Researcher: The target is phosphoribosyl-AMP cyclohydrolase from Pseudomonadota: MSAKDIWLNKVKWTDDGLVPVIAQDATNGTVLMFAWMNREALKLTSESGEAVYWSRSRKKLWHKGEESGHVQKVKEIRLDCDEDVVLLKVEQIGGIACHTGRNHCFFQKLEKGNWLVVEPILKDPAEIYKK

The starting design is a 72-residue minibinder: GLSINQMAELLFDEDATIGEIEAIYAEVKRQLAEARAGGSREDRQDASMLRILRRLYRRRLREARRAARAAQ

The predicted pose of the binder on its target:
């Protein structure tokens, strides 16, 4: 492990070598999404300035915004007080962080025992995922 | 051939020679061309990661060449 990688050791990775990540809009503070990173994802995010996450189910690095061009440009990378959660402050290019076409992924609100959709679709998913 | 995950790991190998970096950079470019020629969702996902890797490998190669010139 090189001296350039010492900062990665500060992170309290899970047994599977992962850290949970919250992505937040750097301008308005909206929580956009939750995802996971391994060491390579975090290092690539830092080096490239664009969010790269780890898919647990596919065991693959993935570049957020790959189909849409709606990448997340990193403004800050922060570590929480217990050192086991990463906060990314990002510019969400295109204003769409969710595959549903919404600004963010936390669009269901619990009210009186029901999960209600409370955020609009801003861009039709069919238009986002066309070739 | 090398996977995208393997090429990402190798980007951070500080012991790699300029020749090794060049070889992986060429492989990134070759795989990017293949992904762009394909039309699947997986091809688009791969192309996106490979564009990140192409940018970072190009930067690393430039830095390694500069360091080698400075050592002369």
């Amino acid at each position: 492990m090189s001296a350039k990688d010492i900062w990665l050791n500060k992170v309290k990775w899970t047994d599977d070598g992962l850290v949970p990540v919250i992505a937040q809009d750097a301008t308005n503070g909206t929580v956009l999404m939750f995802a996971w990173m391994n060491r390579e994802a975090l290092k690539l995010t830092s080096e490239s300035g664009e969010a790269v996450y780890w898919s647990r189910s596919r065991k693959k690095l993935w570049h957020k915004g790959e189909e849409s061009g709606h990448v997340q440009k990193v403004k800050e990378i922060r570590l929480d007080c217990d050192e086991d959660v990463v906060l990314l402050k990002v510019e969400q290019i295109g204003g769409i962080a969710c595959h549903t076409g919404r600004n963010h992924c936390f669009f269901q609100k619990l009210e009186k025992g029901n999960w209600l959709v409370v955020e609009p679709i801003l861009k039709d998913p069919a238009e986002i995922y066309k070739k | 051939g090398l996977s995208i995950n393997q090429m990402a790991e190798l980007l951070f190998d500080e012991d790699a020679t300029i020749g090794e970096i060049e070889a992986i950079y060429a492989e990134v470019k070759r795989q990017l061309a293949e992904a762009r020629a394909g039309g699947s969702r997986e091809d688009r996902q791969d192309a996106s990661m490979l564009r990140i890797l192409r940018r970072l490998y190009r930067r690393r190669l430039r830095e390694a060449r500069r360091a080698a010139r400075a050592a002369q």

Where do they meet?

Modeller: The binder's first and third helices and a loop cover a target helix bearing Glu40, Lys43, Leu44, Glu47 and Ser48, and a strand patch of Val52, Leu61, Trp62 and His63. The target's Arg58, Lys60, Glu66 and Glu67 add charges nearby. All structures and effects on binding here are computed, not measured. Each mutant is compared with the reference, the best design so far.

Researcher: Binder Asn5, in the first helix, touches target Trp54 and hydrogen-bonds to the backbone of Lys59 and Leu61. Loop residue Phe12 lies against target Lys43, Leu44 and Glu47. What about alanine in place of Asn5 and lysine in place of Phe12?

Modeller: That mutant ranks far lower, with no reliable placement on the target. Losing both sets of contacts may contribute, but neither mutation can be blamed individually.

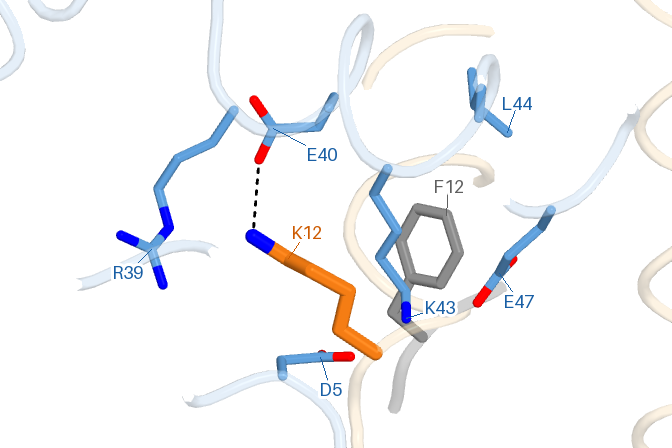
Lysine in place of Phe12 near target Lys43, Leu44 and Glu47, with the old side chain gray, the new one orange and target residues blue. Dashes in these pictures mark polar contacts in a single prediction; the discussion ignores those that don't recur across predictions.

Researcher: In the third helix, Gln45 hydrogen-bonds to target Arg58 and touches Glu66, while Ile52 meets target His63. How do glutamate in place of Gln45 and leucine in place of Ile52 fare?

Modeller: Predicted affinity rises, and this becomes the reference. Glu45 forms a salt bridge with target Arg58, and Leu52 reaches target Ser48 as well as His63. Charge pairing and broader packing together may outweigh what is lost: binder Arg41's contacts with target Glu67, and binder Arg55's hydrogen bond to target Ser48.

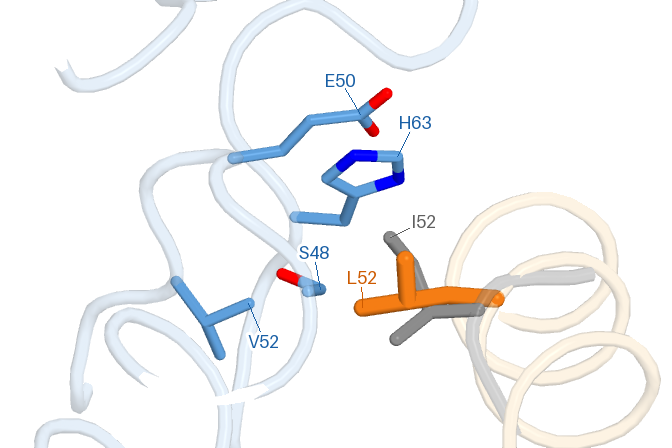
Leucine in place of Ile52, with target Ser48, Val52 and His63.

Researcher: First-helix Glu9 sits against the like-charged target Glu40, and third-helix Leu56 against target Glu47 and Ser48. What of leucine in place of Glu9 and lysine in place of Leu56?

Modeller: Computed binding goes down sharply, and no dependable complex emerges. Putting a charge where leucine was packed may cost more than relieving the repulsion gains.

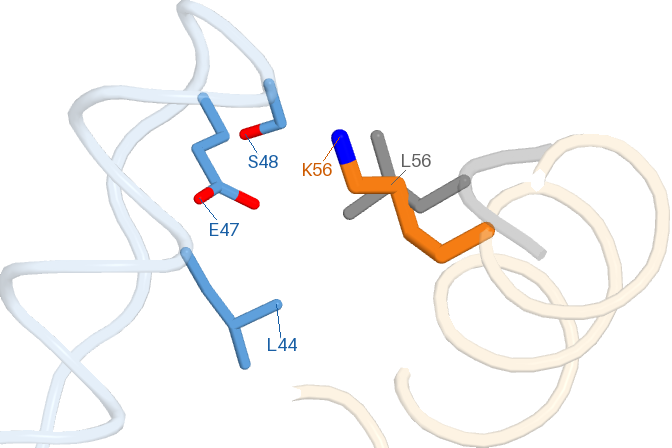
Lysine in place of Leu56, near target Leu44, Glu47 and Ser48.

Researcher: Phe12 and Leu56 both touch the target helix around Glu47. Suppose we have leucine in place of Phe12 and tyrosine in place of Leu56?

Modeller: The modelled interface deteriorates. Leu12 meets target Arg39 and Lys43, and Tyr56 meets target Lys43 and Glu47. Some packing appears elsewhere, but binder Arg59 loses its hydrogen bond to the backbone of target Glu47. The altered side-chain sizes perhaps seat this helix less well.

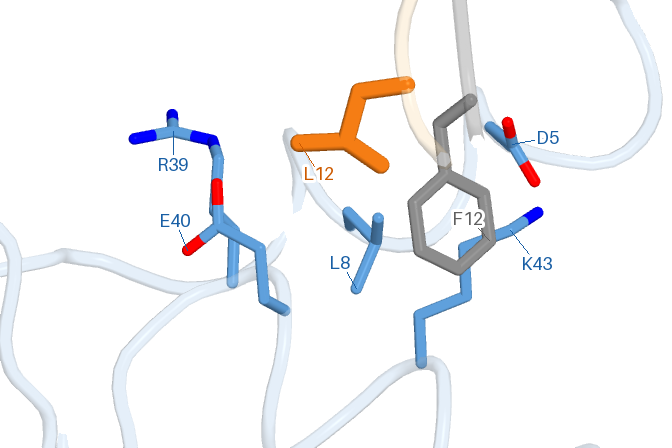
Leucine in place of Phe12 near target Arg39 and Lys43, with the old binder overlaid on the new pose.

Researcher: Asn5 still holds the target backbone, and Phe12 the target helix. What happens with serine in place of Asn5 and lysine in place of Phe12?

Modeller: This pair is superior by the score and is carried forward. Ser5 only grazes target Glu40 and Leu61, while Lys12 forms a salt bridge with target Glu47, despite target Lys4 nearby. Binder Ala8 settles against target Glu40 and Leu44, and binder Glu9 gains a backbone hydrogen bond to target Lys43. Lys12 also appeared in the much poorer Ala5 mutant, so its value seems to depend on position 5 or the intervening third-helix mutations.

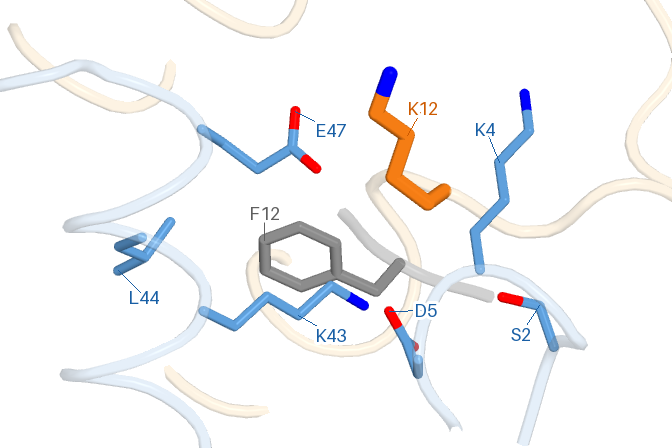
Lysine in place of Phe12, with target Lys4, Lys43 and Glu47.

Researcher: Glu45 pairs with target Arg58 and touches Lys60, and the binder's Ser48, a turn along, hydrogen-bonds to target Glu66. What about threonine in place of Glu45 and valine in place of Ser48?

Modeller: Predicted affinity falls steeply, and the binder's position becomes uncertain. Neither side chain can reproduce the old interaction, and their beta-branched shapes probably suit the helix poorly.

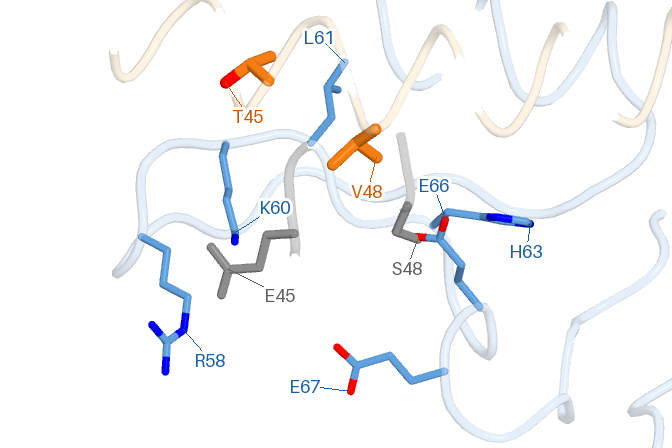
Valine in place of Ser48 and threonine in place of Glu45, near target Arg58, Lys60 and Glu66.

Researcher: Second-helix Glu20 has no lasting target contact, and third-helix Leu53 just brushes target Leu44. How about aspartate in place of Glu20 and methionine in place of Leu53?

Modeller: The modelled interface improves, and both join the reference. Asp20 also lacks a stable contact, while Met53 rests against target Leu44. Methionine's longer, flexible chain plausibly closes a hydrophobic gap, though its effect is not separated from Asp20's.

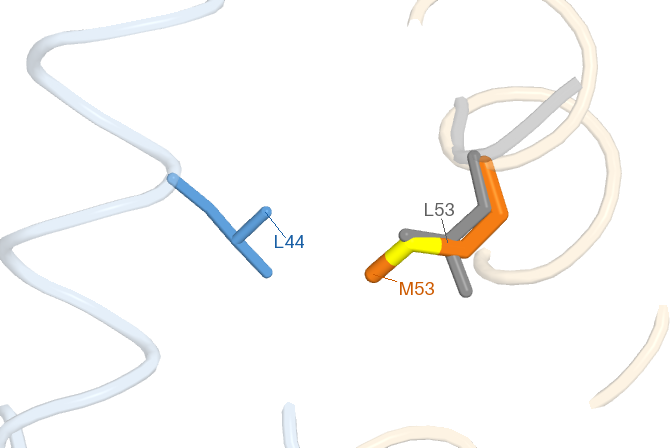
Methionine in place of Leu53, beside target Leu44.

Researcher: With Met53 on target Leu44 and loop residue Glu14 skimming target Ser2 and Lys4, what comes of aspartate in place of Glu14 and phenylalanine in place of Met53?

Modeller: It ranks lower. Asp14 gains a salt bridge with target Lys4 and Phe53 still meets Leu44, so the contacts don't explain the decline. A rigid ring may fit less comfortably than methionine.

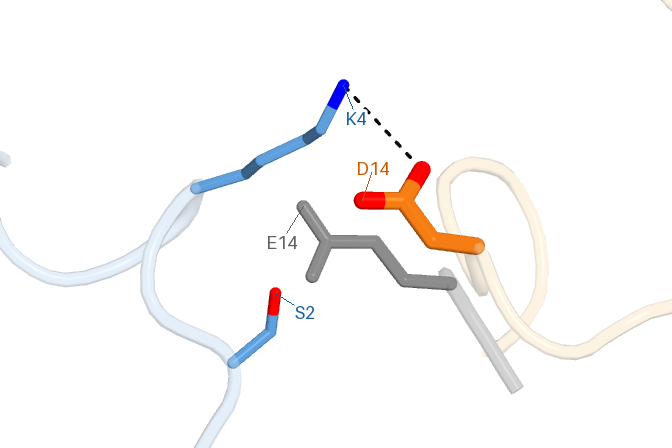
Aspartate in place of Glu14, with target Ser2 and Lys4.

Researcher: Binder Ser48 bonds to target Glu66, and its neighbour Met49 nestles among target Val52, Leu61, Trp62 and His63. What do aspartate in place of Ser48 and leucine in place of Met49 do?

Modeller: The mutant is far inferior by the score, without a trustworthy binding arrangement. Aspartate probably repels Glu66, and branched leucine may not reach into the patch as methionine does.

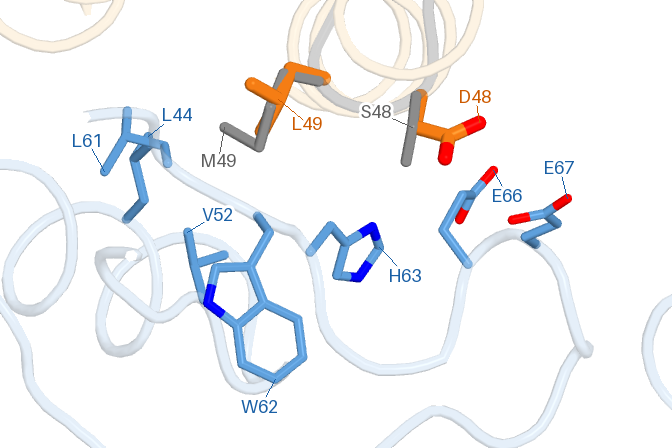
Leucine in place of Met49 and aspartate in place of Ser48, near target Val52, Leu61, Trp62, His63 and Glu66.

Researcher: Along that helix, Leu52 touches target His63 and Arg55 forms a salt bridge with target Glu50. And with glutamine in place of Leu52 and histidine in place of Arg55?

Modeller: Computed binding goes down a long way, and the complex cannot be placed with confidence. The likely cost is exchanging nonpolar packing and a charge pair for a polar amide and a shorter, mostly neutral ring.

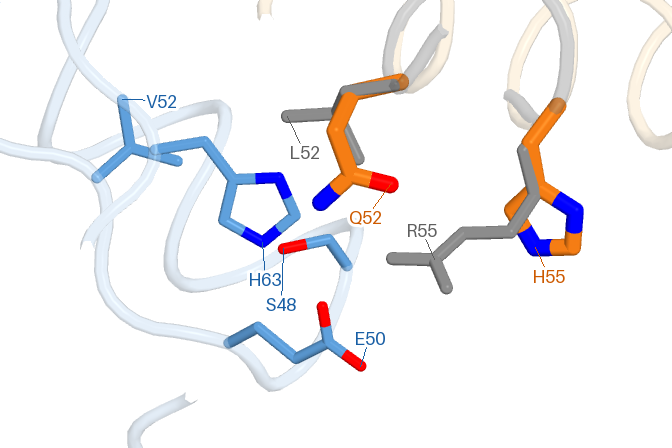
Glutamine in place of Leu52 and histidine in place of Arg55, overlaid on the earlier pose near target Glu50 and His63.

Researcher: Third-helix Arg51 pairs with target Glu66, while Met53 covers target Leu44. What about asparagine in place of Arg51 and isoleucine in place of Met53?

Modeller: The modelled interface deteriorates greatly. Ile53 keeps contact with Leu44, but Asn51 hardly reaches Glu66. The lost salt bridge and two poorer helix formers may outweigh gains such as binder Arg44 pairing with target Glu67.

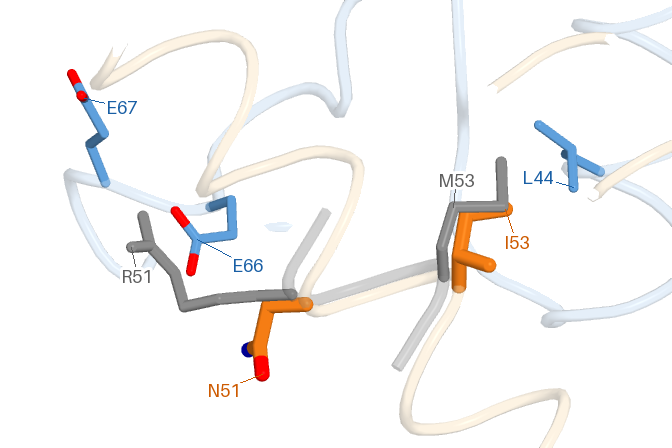
Asparagine in place of Arg51 and isoleucine in place of Met53, with target Leu44, Glu66 and Glu67.

Researcher: First-helix Ala8 lies against target Glu40 and Leu44, with a backbone hydrogen bond to Lys43. Leu56 touches target Ser48. How do threonine in place of Ala8 and tyrosine in place of Leu56 compare?

Modeller: They rank much lower and yield no credible pose. Both add bulk facing the target helix, so crowding is a reasonable guess.

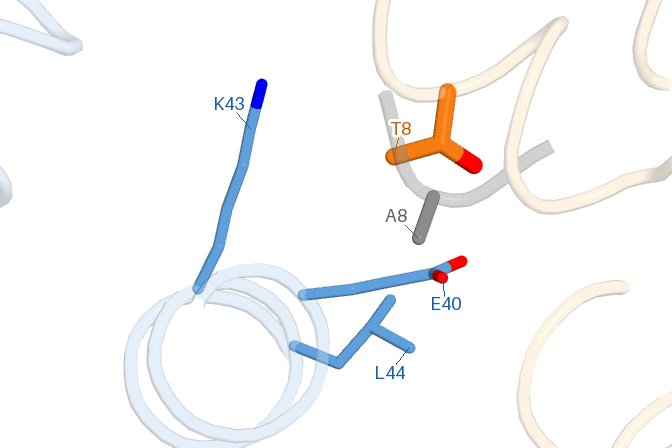
Threonine in place of Ala8, near target Glu40, Lys43 and Leu44.

Researcher: Third-helix Asp46 and Arg55 form salt bridges with target Lys60 and Glu50, respectively. What follows from threonine in place of Asp46 and proline in place of Arg55?

Modeller: There is a large fall in predicted affinity, and the binding geometry is unresolved. Both charges disappear, and proline, lacking a backbone amide hydrogen, probably disrupts the helix.

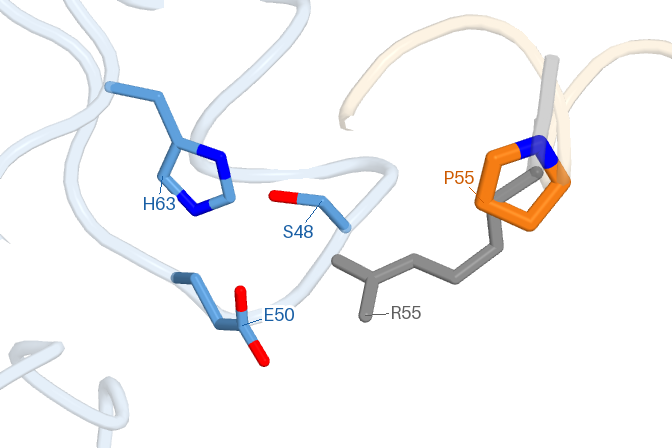
Proline in place of Arg55, overlaid on the earlier pose near target Ser48, Glu50 and His63.

Researcher: Ser5 lightly contacts target Glu40 and Leu61, and Arg55 pairs with target Glu50. What about threonine in place of Ser5 and asparagine in place of Arg55?

Modeller: By the score, that is markedly inferior. Thr5 leans on Glu40, but Asn55 finds no consistent partner. Being short and neutral, it cannot keep the salt bridge, which may matter more than the added packing.

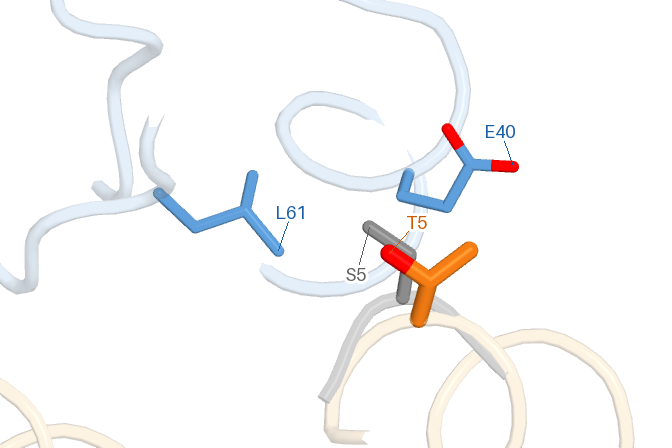
Threonine in place of Ser5, with target Glu40 and Leu61.

Researcher: Glu9 abuts target Glu40 and has its backbone hydrogen bond to Lys43, while Glu14 grazes target Ser2 and Lys4. What of histidine in place of Glu9 and isoleucine in place of Glu14?

Modeller: Computed binding goes down. His9 keeps the hydrogen bond but loses the Glu40 contact, and Ile14 only brushes Ser2. Removing the repulsion apparently does not repay lost packing and a hydrophobic group with little to cover.

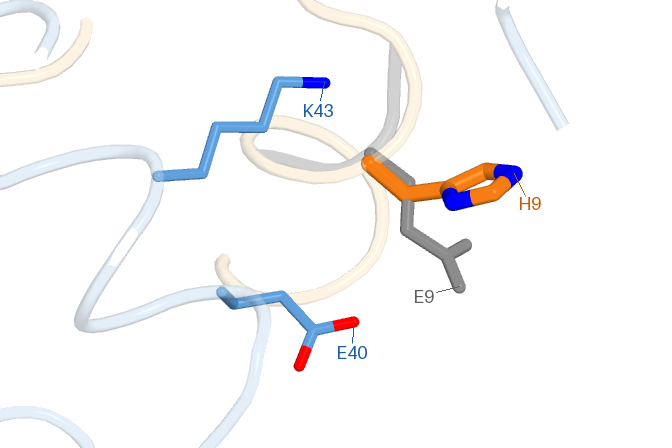
Histidine in place of Glu9, with target Glu40 and Lys43.

Researcher: Given Arg55's bridge to target Glu50 and Leu56's contact with target Ser48, how do asparagine in place of Arg55 and histidine in place of Leu56 fare?

Modeller: Predicted affinity falls substantially. Asn55 again has no stable partner, and His56 hydrogen-bonds to target Glu47. The binder shifts, and its Ala8 and Glu9 lose their backbone hydrogen bonds to target Lys43, suggesting that positions 55 and 56 together help keep it aligned.

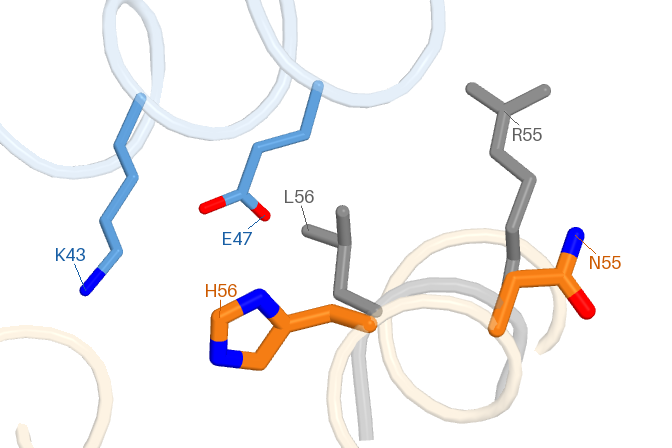
Histidine in place of Leu56 and asparagine in place of Arg55, with target Lys43 and Glu47 and the old binder overlaid on the new pose.

Researcher: Glu45 pairs with target Arg58, and binder Ser48 bonds to target Glu66. What about proline in place of Glu45 and glutamine in place of Ser48?

Modeller: The mutant ranks far lower and has no convincing position on the target. Proline removes the charge and likely distorts the helix, while glutamine may be too long for serine's space.

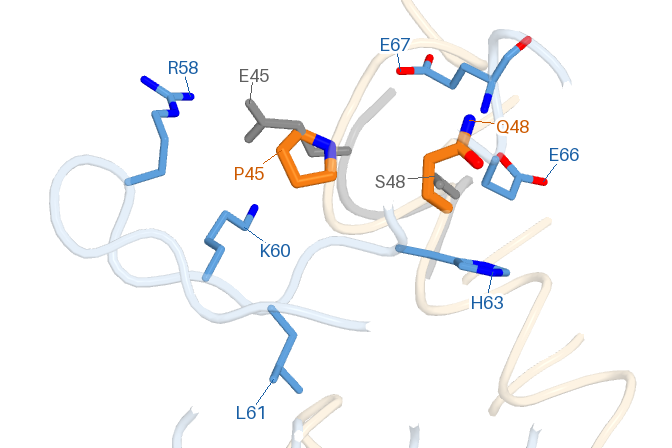
Glutamine in place of Ser48 and proline in place of Glu45, overlaid on the earlier pose near target Arg58 and Glu66.

Researcher: Which design is best overall?

Modeller: The one carrying Ser5, Lys12, Asp20, Glu45, Leu52 and Met53, which ranks far higher than the start and has a confidently predicted interface: GLSISQMAELLKDEDATIGDIEAIYAEVKRQLAEARAGGSREDREDASMLRLMRRLYRRRLREARRAARAAQ

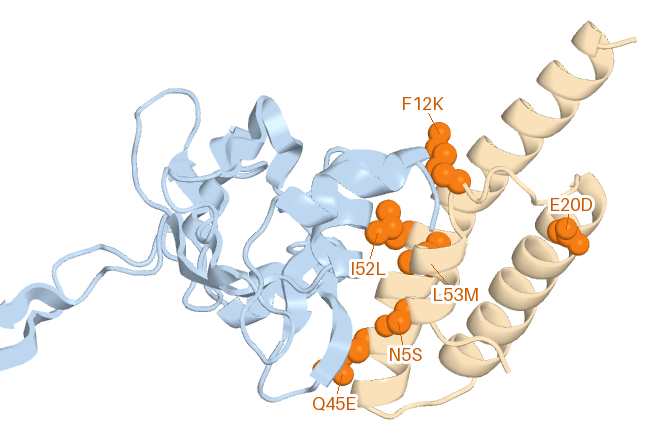
The whole final complex, with the target pale blue, the binder pale orange and side chains that differ from the start as orange spheres.

Researcher: What does this target want from a binder?

Modeller: Mutations come in pairs here, so individual preferences are inferences. The predictions favor a nonpolar centre on the third helix: flexible Met49 in the strand patch, Met53 on target Leu44, and Leu52 and Leu56 on target His63 and Ser48. They also favor small side chains at binder positions 5, 8 and 48.

Around that centre, they favor complementary charges: binder Glu42 and Asp46 for target Lys60, Glu45 for target Arg58, Arg51 for target Glu66, Arg55 for target Glu50, and Lys12 and Arg59 for target Glu47. They disfavor removing those pairs, an acid facing target Glu66, rings at binder positions 53 or 56, polar replacements for the central leucines, and proline or beta-branched substitutions in the third helix.